# Mutations at the interface of a minibinder with a universal stress protein

The target was a universal stress protein family protein from Natranaerovirga.

Target sequence: MKKKVLVCITIQENSLRLIKEGSSLASSQDAEFHILHVEKGMSIFDQEGSVSVLEKLFELGKELGGEIHFISDQDVVGRIVKMTRDLEITHLIIGQTMENKVKRLLKKDMNNRLVTSLDNIEIVVMDRYNN

Starting binder sequence: NEEDIEKIEELMMELHSAEIMNLIEVRMELKANPDPENKKKVKKIFEKAKKKLEKQIEKIKKLIKKEGKNLDELEKALDKMFDKFIKIAEEILQ

Folding the sequences together gives this model.
Amino acid sequence: MKKKVLVCITIQENSLRLIKEGSSLASSQDAEFHILHVEKGMSIFDQEGSVSVLEKLFELGKELGGEIHFISDQDVVGRIVKMTRDLEITHLIIGQTMENKVKRLLKKDMNNRLVTSLDNIEIVVMDRYNN
Amino acid sequence: NEEDIEKIEELMMELHSAEIMNLIEVRMELKANPDPENKKKVKKIFEKAKKKLEKQIEKIKKLIKKEGKNLDELEKALDKMFDKFIKIAEEILQ
Repeated sequence: MKKKVLVCITIQENSLRLIKEGSSLASSQDAEFHILHVEKGMSIFDQEGSVSVLEKLFELGKELGGEIHFISDQDVVGRIVKMTRDLEITHLIIGQTMENKVKRLLKKDMNNRLVTSLDNIEIVVMDRYNN
Repeated sequence: NEEDIEKIEELMMELHSAEIMNLIEVRMELKANPDPENKKKVKKIFEKAKKKLEKQIEKIKKLIKKEGKNLDELEKALDKMFDKFIKIAEEILQ
């Protein structure tokens, strides 16, 4: 079974660390490497410099052999769950603040689909000590 | 009716996602290969992408018009989003 790592980032400089750690996990698992940012609504232009920070993050992701994904949605957590399912992700890396909501929606999505034989999705929560 | 509005908003967010990914890809390519010949090549690729996005905008505008007269705000947002995309792309390709 092919392993697939998805790293969910925010537009913050400290997400560079998350991408590097995700790359290390993907290498150790001989896994596909994916980097995702979900923007709530169409808001990236509301803060000056956000595109530039995102470019820096995605540049590192591509350098480390990853495929980059930018998606705009009103339902950020729901889109992460959808991407996890659509890409058949085996290892989902998220920040601490999203952990509970993502876990709840993943469980709900499995129950609604009545799936009795599941590929287990390992959720890896990474602590961002600092910038 | 409400279902159709949600579909229009979904298409607008898909367009926005494509616009942002295009900007990121253009900037990364020019950073990696900054010579004037590559810049001309990237401009040609951007013009093709721009035309494709314009077609998507036309499709969304037709859906807005078909849905009714109370969706002016969606059309304004669509235009504003494209205008910002173009402004940033022109600054990158200067």

All structures and binding effects described here were predicted by computation, and none was measured in a laboratory.

## Binder helix 1 against target Met42, Phe45 and Phe70

Step 1 introduced M13F/I24Y/R27I into helix 1 of the starting design, the initial template. This variant was predicted to bind far worse and was dropped. In the template, binder Met13 lay against target Met42 and Ser72 to Gln74, binder Ile24 against target Leu54, Glu55 and Phe58, and binder Arg27 formed a salt bridge with target Glu55. The variant could not be placed reliably on the target. The aromatic rings may have been too bulky, but no mutation was tested alone.

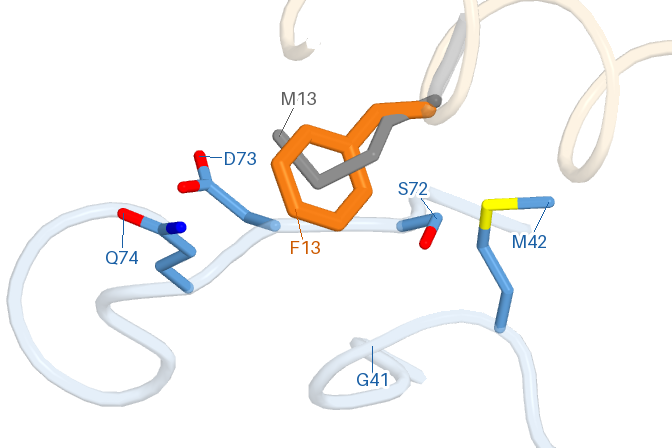
M13F, with the old side chain in gray, the new one in orange, and target Gly41, Met42, Ser72, Asp73 and Gln74 in blue. Each close-up shows one of several predicted models, with close polar atoms joined by dashes; the description keeps to bonds found in a majority of the models.

As a result of I20T/E73D in step 2, predicted affinity fell, and the template was retained. Binder Thr20 still touched target Phe45 and Phe70 but no longer reached Ile44, while binder His16 exchanged its hydrogen bond to target Glu39 for one to Ser72 and left Phe45. Binder position 73, in helix 3, made no lasting contact in either form, so reduced nonpolar packing around position 20 was the likelier cause.

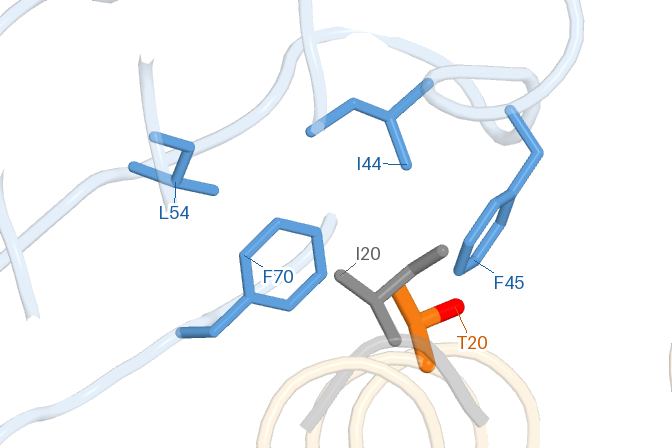
I20T beside target Ile44, Phe45, Leu54 and Phe70.

Step 3, H16L/M81K, gave a large predicted loss of affinity and was discarded. Binder His16 had been hydrogen-bonded to target Glu39 while resting against Met42 and Phe45, and binder Met81, in helix 3, had also met target Met42. No dependable binding mode emerged. A leucine side chain cannot form hydrogen bonds, and lysine brought charge to a nonpolar contact; either could have contributed.

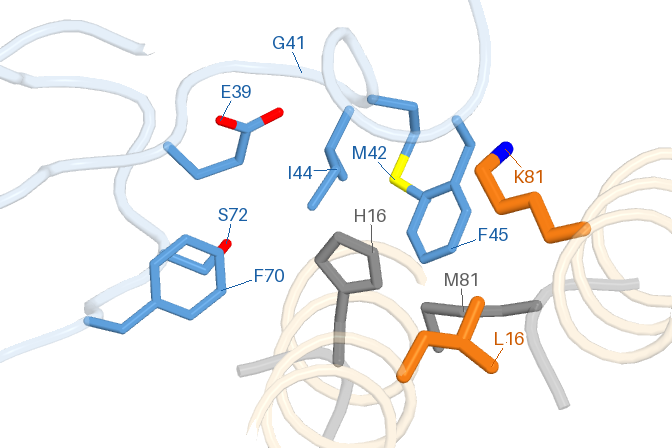
H16L/M81K with target residues including Glu39, Met42 and Phe45.

For the E19M/I20T/M28S variant of step 4, the interface was predicted to bind better, and it became the template. Binder Glu19 had made no persistent contact, whereas Met19 reached target Phe45. Binder Thr20 touched target Ile44 and Phe70, and binder Ser28 only grazed target Glu55 and Lys62, where methionine had met Glu59 and Lys62. Binder His16 traded target Glu39 for hydrogen bonds to Ser72 and the Ile44 backbone, and binder Arg27 lost its salt bridge. Since I20T had also appeared in a poorer variant, the new cover over target Phe45 was a plausible, unproven source of the gain.

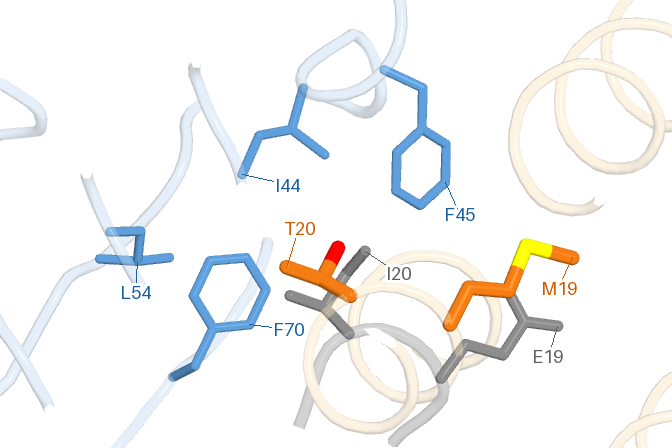
E19M/I20T beside target Ile44, Phe45, Leu54 and Phe70.

## The target helix around Glu55

With I24L/M81F in step 5, much predicted affinity was lost, and neither mutation was kept. Binder Leu24 met the same target residues as isoleucine: Leu54, Glu55 and Phe58. Binder Phe81 kept target Met42 but lost Phe45, which methionine touched in this template. Binder His16 also lost its bond to the target Ile44 backbone, although binder Arg27 regained its salt bridge. Both mutations preserved hydrophobicity, which suggested a problem of shape.

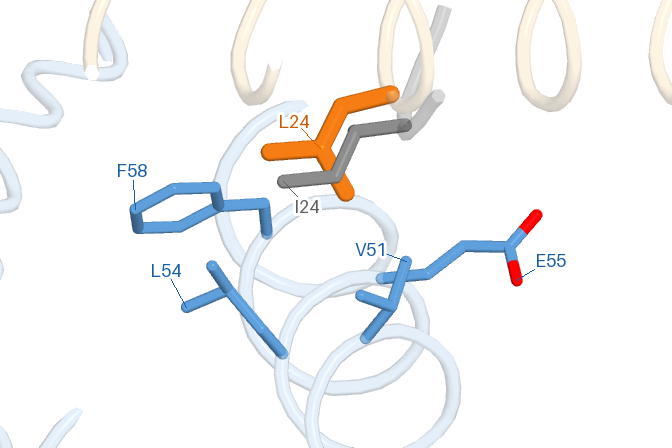
I24L facing target Val51, Leu54, Glu55 and Phe58.

Step 6, K31H/F85R, led to a large predicted affinity loss, leaving the template unchanged. Binder Lys31 in helix 1 had formed salt bridges with target Glu55 and Glu59; histidine, shorter and mostly neutral, offered only a hydrogen bond to Glu59. In helix 3, binder Arg85 stayed against target Phe45 but replaced an aromatic partner with a charged one. Weaker charge pairing and poorer nonpolar cover may both have mattered.

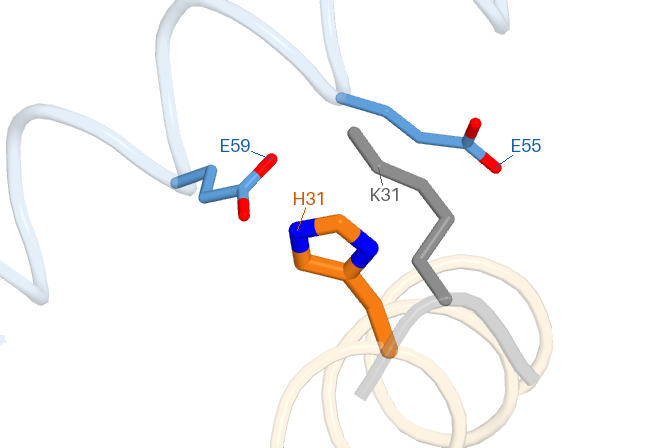
K31H opposite target Glu55 and Glu59.

For the R27N/I88F variant of step 7, predicted binding was about the same, and the template stood. Binder Arg27 had been hydrogen-bonded to target Ser52, whereas Asn27 bonded to target Glu55, which lost its salt bridge with binder Lys31. Binder Phe88 in helix 3 kept target Phe45 and added Val51, while binder Leu23 lost contact with that valine. These exchanges may have roughly cancelled.

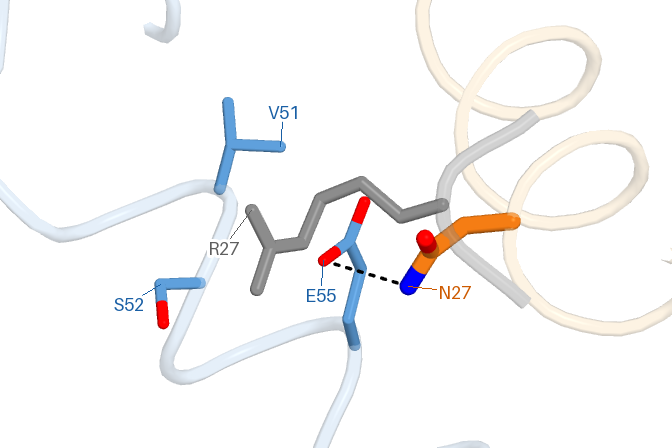
R27N near target Val51, Ser52 and Glu55.

As a result of M13L/I24V in step 8, predicted affinity was gained, and both mutations entered the template. Binder Leu13 retained target Met42, Ser72 and Asp73 and exchanged Gln74 for Gly41. Binder Val24 retained target Leu54 and Glu55 but no longer reached Phe58. Leucine is less flexible than methionine and valine is smaller than isoleucine, so helix 1 may have seated more easily, though the contacts alone did not explain the gain.

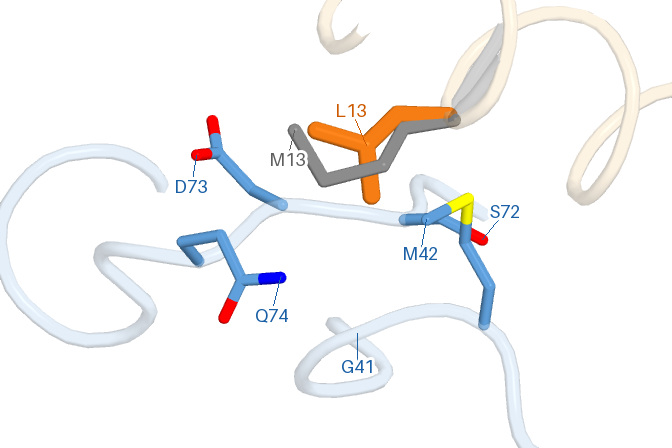
M13L among target Gly41, Met42, Ser72, Asp73 and Gln74.

## Polar contacts with target Asp46, Ser52 and Ser72

Step 9, S17T/M81V/K84Y, produced a large predicted loss of affinity and was set aside. Binder Ser17 had been hydrogen-bonded to the backbone and side chain of target Ser72; threonine kept only the contact with target Phe70. Binder Val81 still touched target Phe45, but binder Tyr84 lay against target Glu48 and Gly49, giving up lysine's contact with Phe45 and its salt bridge to Asp46. The whole binder shifted, possibly because these polar anchors had held it in register.

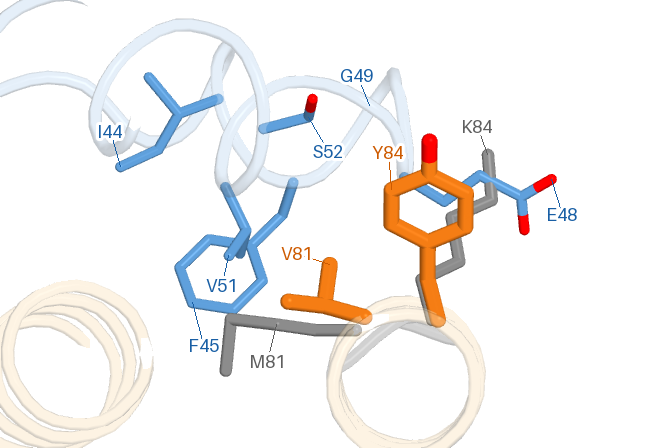
M81V/K84Y, with the old binder superposed on the new pose, near target Phe45, Glu48 and Gly49.

For the K84H/F85Y variant of step 10, the modelled interface bound far worse, and the template was kept. Both helix 3 positions still touched target Phe45. However, binder His84 made a hydrogen bond to target Asp46 in place of the salt bridge, and binder Arg27 lost its bond to target Ser52. The missing charge, or the tyrosine hydroxyl in nonpolar surroundings, could have been responsible.

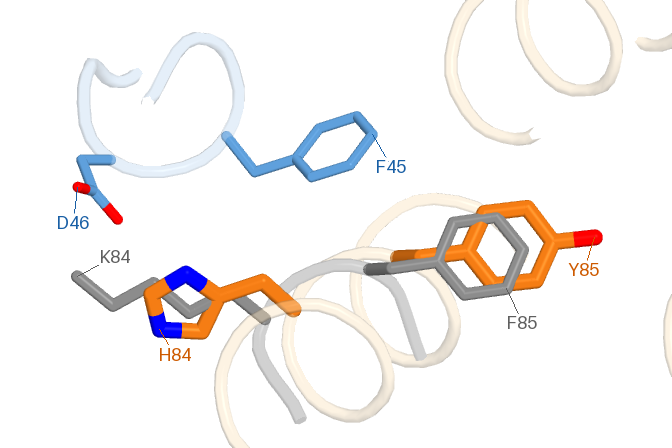
K84H/F85Y beside target Phe45 and Asp46.

Following V24L/R27N in step 11, predicted affinity declined, and the variant was not adopted. Binder Leu24 added target Phe58 to valine's contacts, binder Asn27 bonded to target Glu55 instead of Ser52, and binder Ser28 lost touch with that glutamate. R27N had been part of a neutral step and leucine at position 24 part of an unfavorable one, which pointed tentatively to the leucine despite its longer reach.

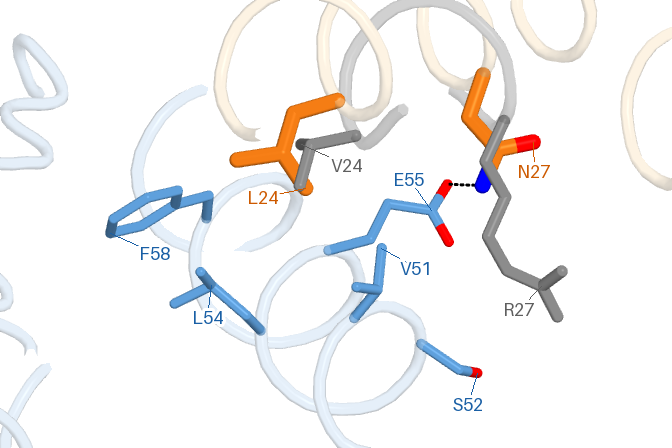
V24L/R27N facing target Val51, Ser52, Leu54, Glu55 and Phe58.

Step 12, S17I/K31F, brought a large predicted affinity loss and was rejected. The variant's position on the target was uncertain, so only the former contacts could be read. The mutations removed the binder hydroxyl beside target Ser72 and the binder charge paired with target Glu55 and Glu59. Bulky nonpolar groups probably suited these polar partners poorly.

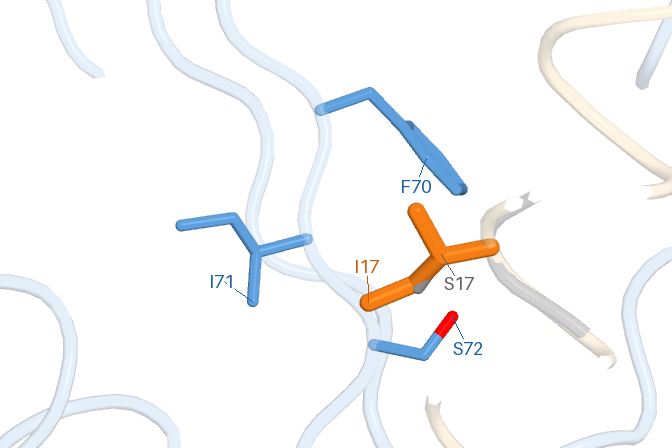
S17I, with the variant superposed on the earlier design's pose, beside target Phe70, Ile71 and Ser72.

## The target's Met42 loop and acidic side chains

For the L13N/K84E variant of step 13, binding was predicted to be far weaker, and the template remained. Binder Asn13 touched only target Ser72, losing leucine's contacts with Gly41, Met42 and Asp73. Binder Glu84 stayed against target Phe45 but could not form a salt bridge with Asp46. Lost packing and charge reversal were both credible causes.

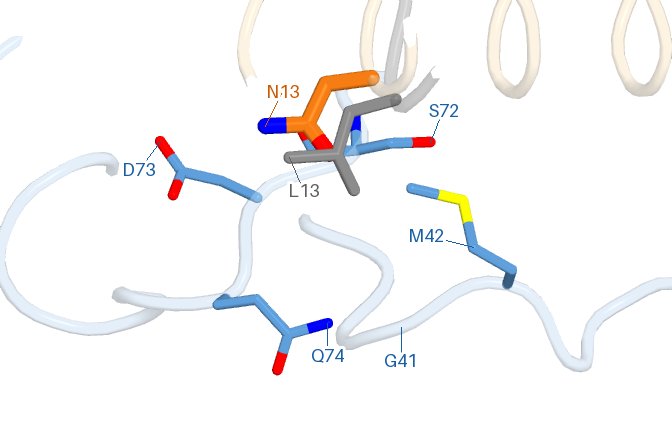
L13N with target Gly41, Met42, Ser72, Asp73 and Gln74.

As a result of K31E/K80E/F85N in step 14, computed affinity dropped steeply, and none of the mutations was carried forward. Binder Glu31 lost lysine's salt bridges and put a negative charge near target Glu59, where repulsion was likely. Binder Asn85 still touched target Phe45, but with a small polar group replacing a ring. Binder position 80, in helix 3, had no stable target contact before or after.

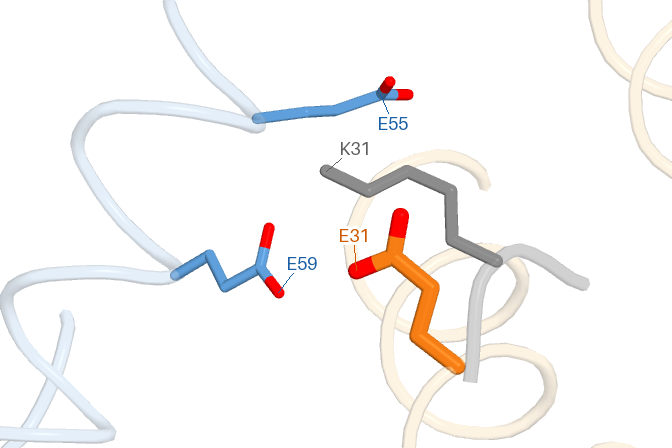
K31E opposite target Glu55 and Glu59.

Step 15, H16E/K31H, showed a large predicted loss of affinity, so the template was unchanged. Binder Glu16 preserved the hydrogen bond to the target Ile44 backbone but lost the bond to Ser72 and the contact with Met42. Binder His31 again replaced salt bridges with a hydrogen bond to target Glu59. Binder Leu13, Thr20 and Leu23 each shed a nonpolar contact, suggesting that helix 1 had loosened.

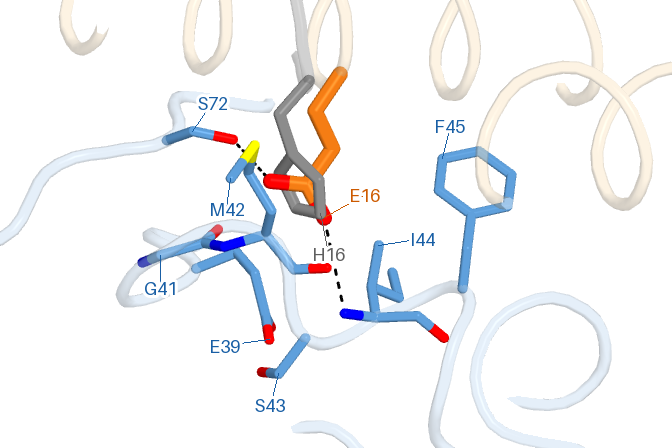
H16E among target residues including Met42, Ile44, Phe45 and Ser72.

For the L13A/M19F/I88L variant of step 16, the interface was expected to bind far worse, and the mutations were discarded. No trustworthy arrangement of the complex was obtained. Alanine was probably too short to span target Met42 and Ser72 as binder Leu13 had. Binder Met19 and Ile88 had both adjoined target Phase45, and their differently shaped replacements may have disturbed the fit.

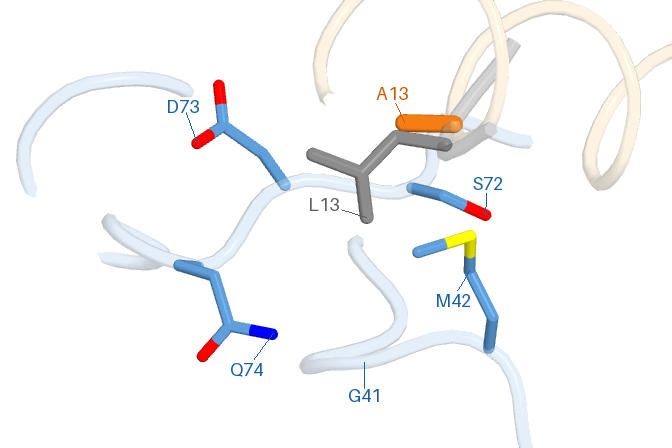
L13A with target Gly41, Met42, Ser72, Asp73 and Gln74.

Through E6Q/R27L in step 17, predicted affinity rose, and the variant became the template. Binder Leu27 lay against target Ser52 and Glu55 without arginine's hydrogen bond to Ser52, while binder Ser28 gained a hydrogen bond to target Glu55. Binder position 6, early in helix 1, made no lasting contact in either form. The compact, helix-favoring leucine was therefore the likelier contributor, although it was not tested alone.

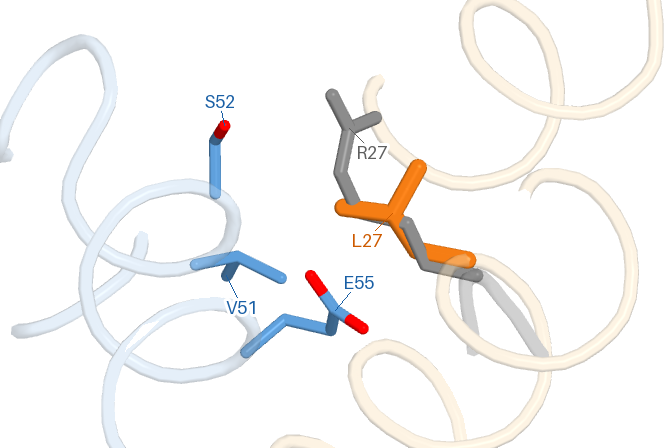
R27L near target Val51, Ser52 and Glu55.

## The interface as a whole

The best design, from step 17, carried E6Q/M13L/E19M/I20T/I24V/R27L/M28S. Its interface was modelled with confidence, and it was predicted to bind far better than the starting design.

Final binder sequence: NEEDIQKIEELMLELHSAMTMNLVEVLSELKANPDPENKKKVKKIFEKAKKKLEKQIEKIKKLIKKEGKNLDELEKALDKMFDKFIKIAEEILQ

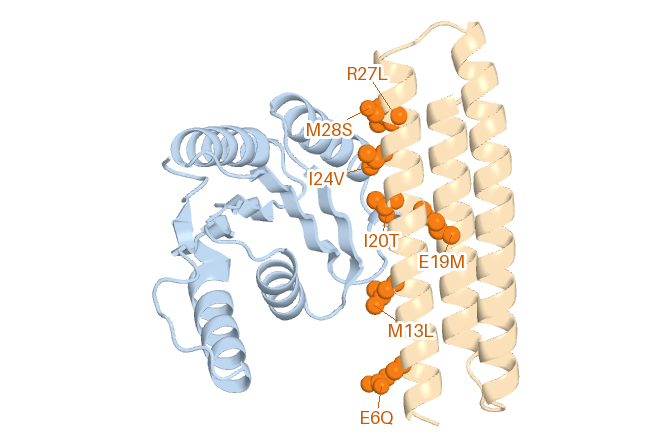
The final complex, with the target in pale blue, the binder in pale orange, and side chains that differ from the start as orange spheres.

Because mutations always came in groups, the preferences of single positions remained inferences. The predictions favored a nonpolar enclosure for target Phase45, built from binder Met19 and Leu23 in helix 1 and Met81, Phe85 and Ile88 in helix 3. They also favored moderately sized aliphatic side chains along helix 1: Leu13 against target Met42, Val24 against target Leu54, and Leu27 against target Ser52 and Glu55. Binder Met12, Thr20 and Met21 completed the packing.

Among polar contacts, the predictions favored binder His16 and Ser17 for hydrogen bonds to target Ser72, with the histidine also bonding to the target Ile44 backbone, and a small binder Ser28 beside target Glu55. Positive charge was preferred at binder Lys31, facing target Glu55 and Glu59, and at binder Lys84, facing target Asp46.

The predictions disfavored binder variants that replaced either lysine, His16 or Ser17, put aromatic, polar or very small residues at position 13, placed leucine or tyrosine at position 24, or exchanged Met81 or Phe85, even for chemically similar side chains.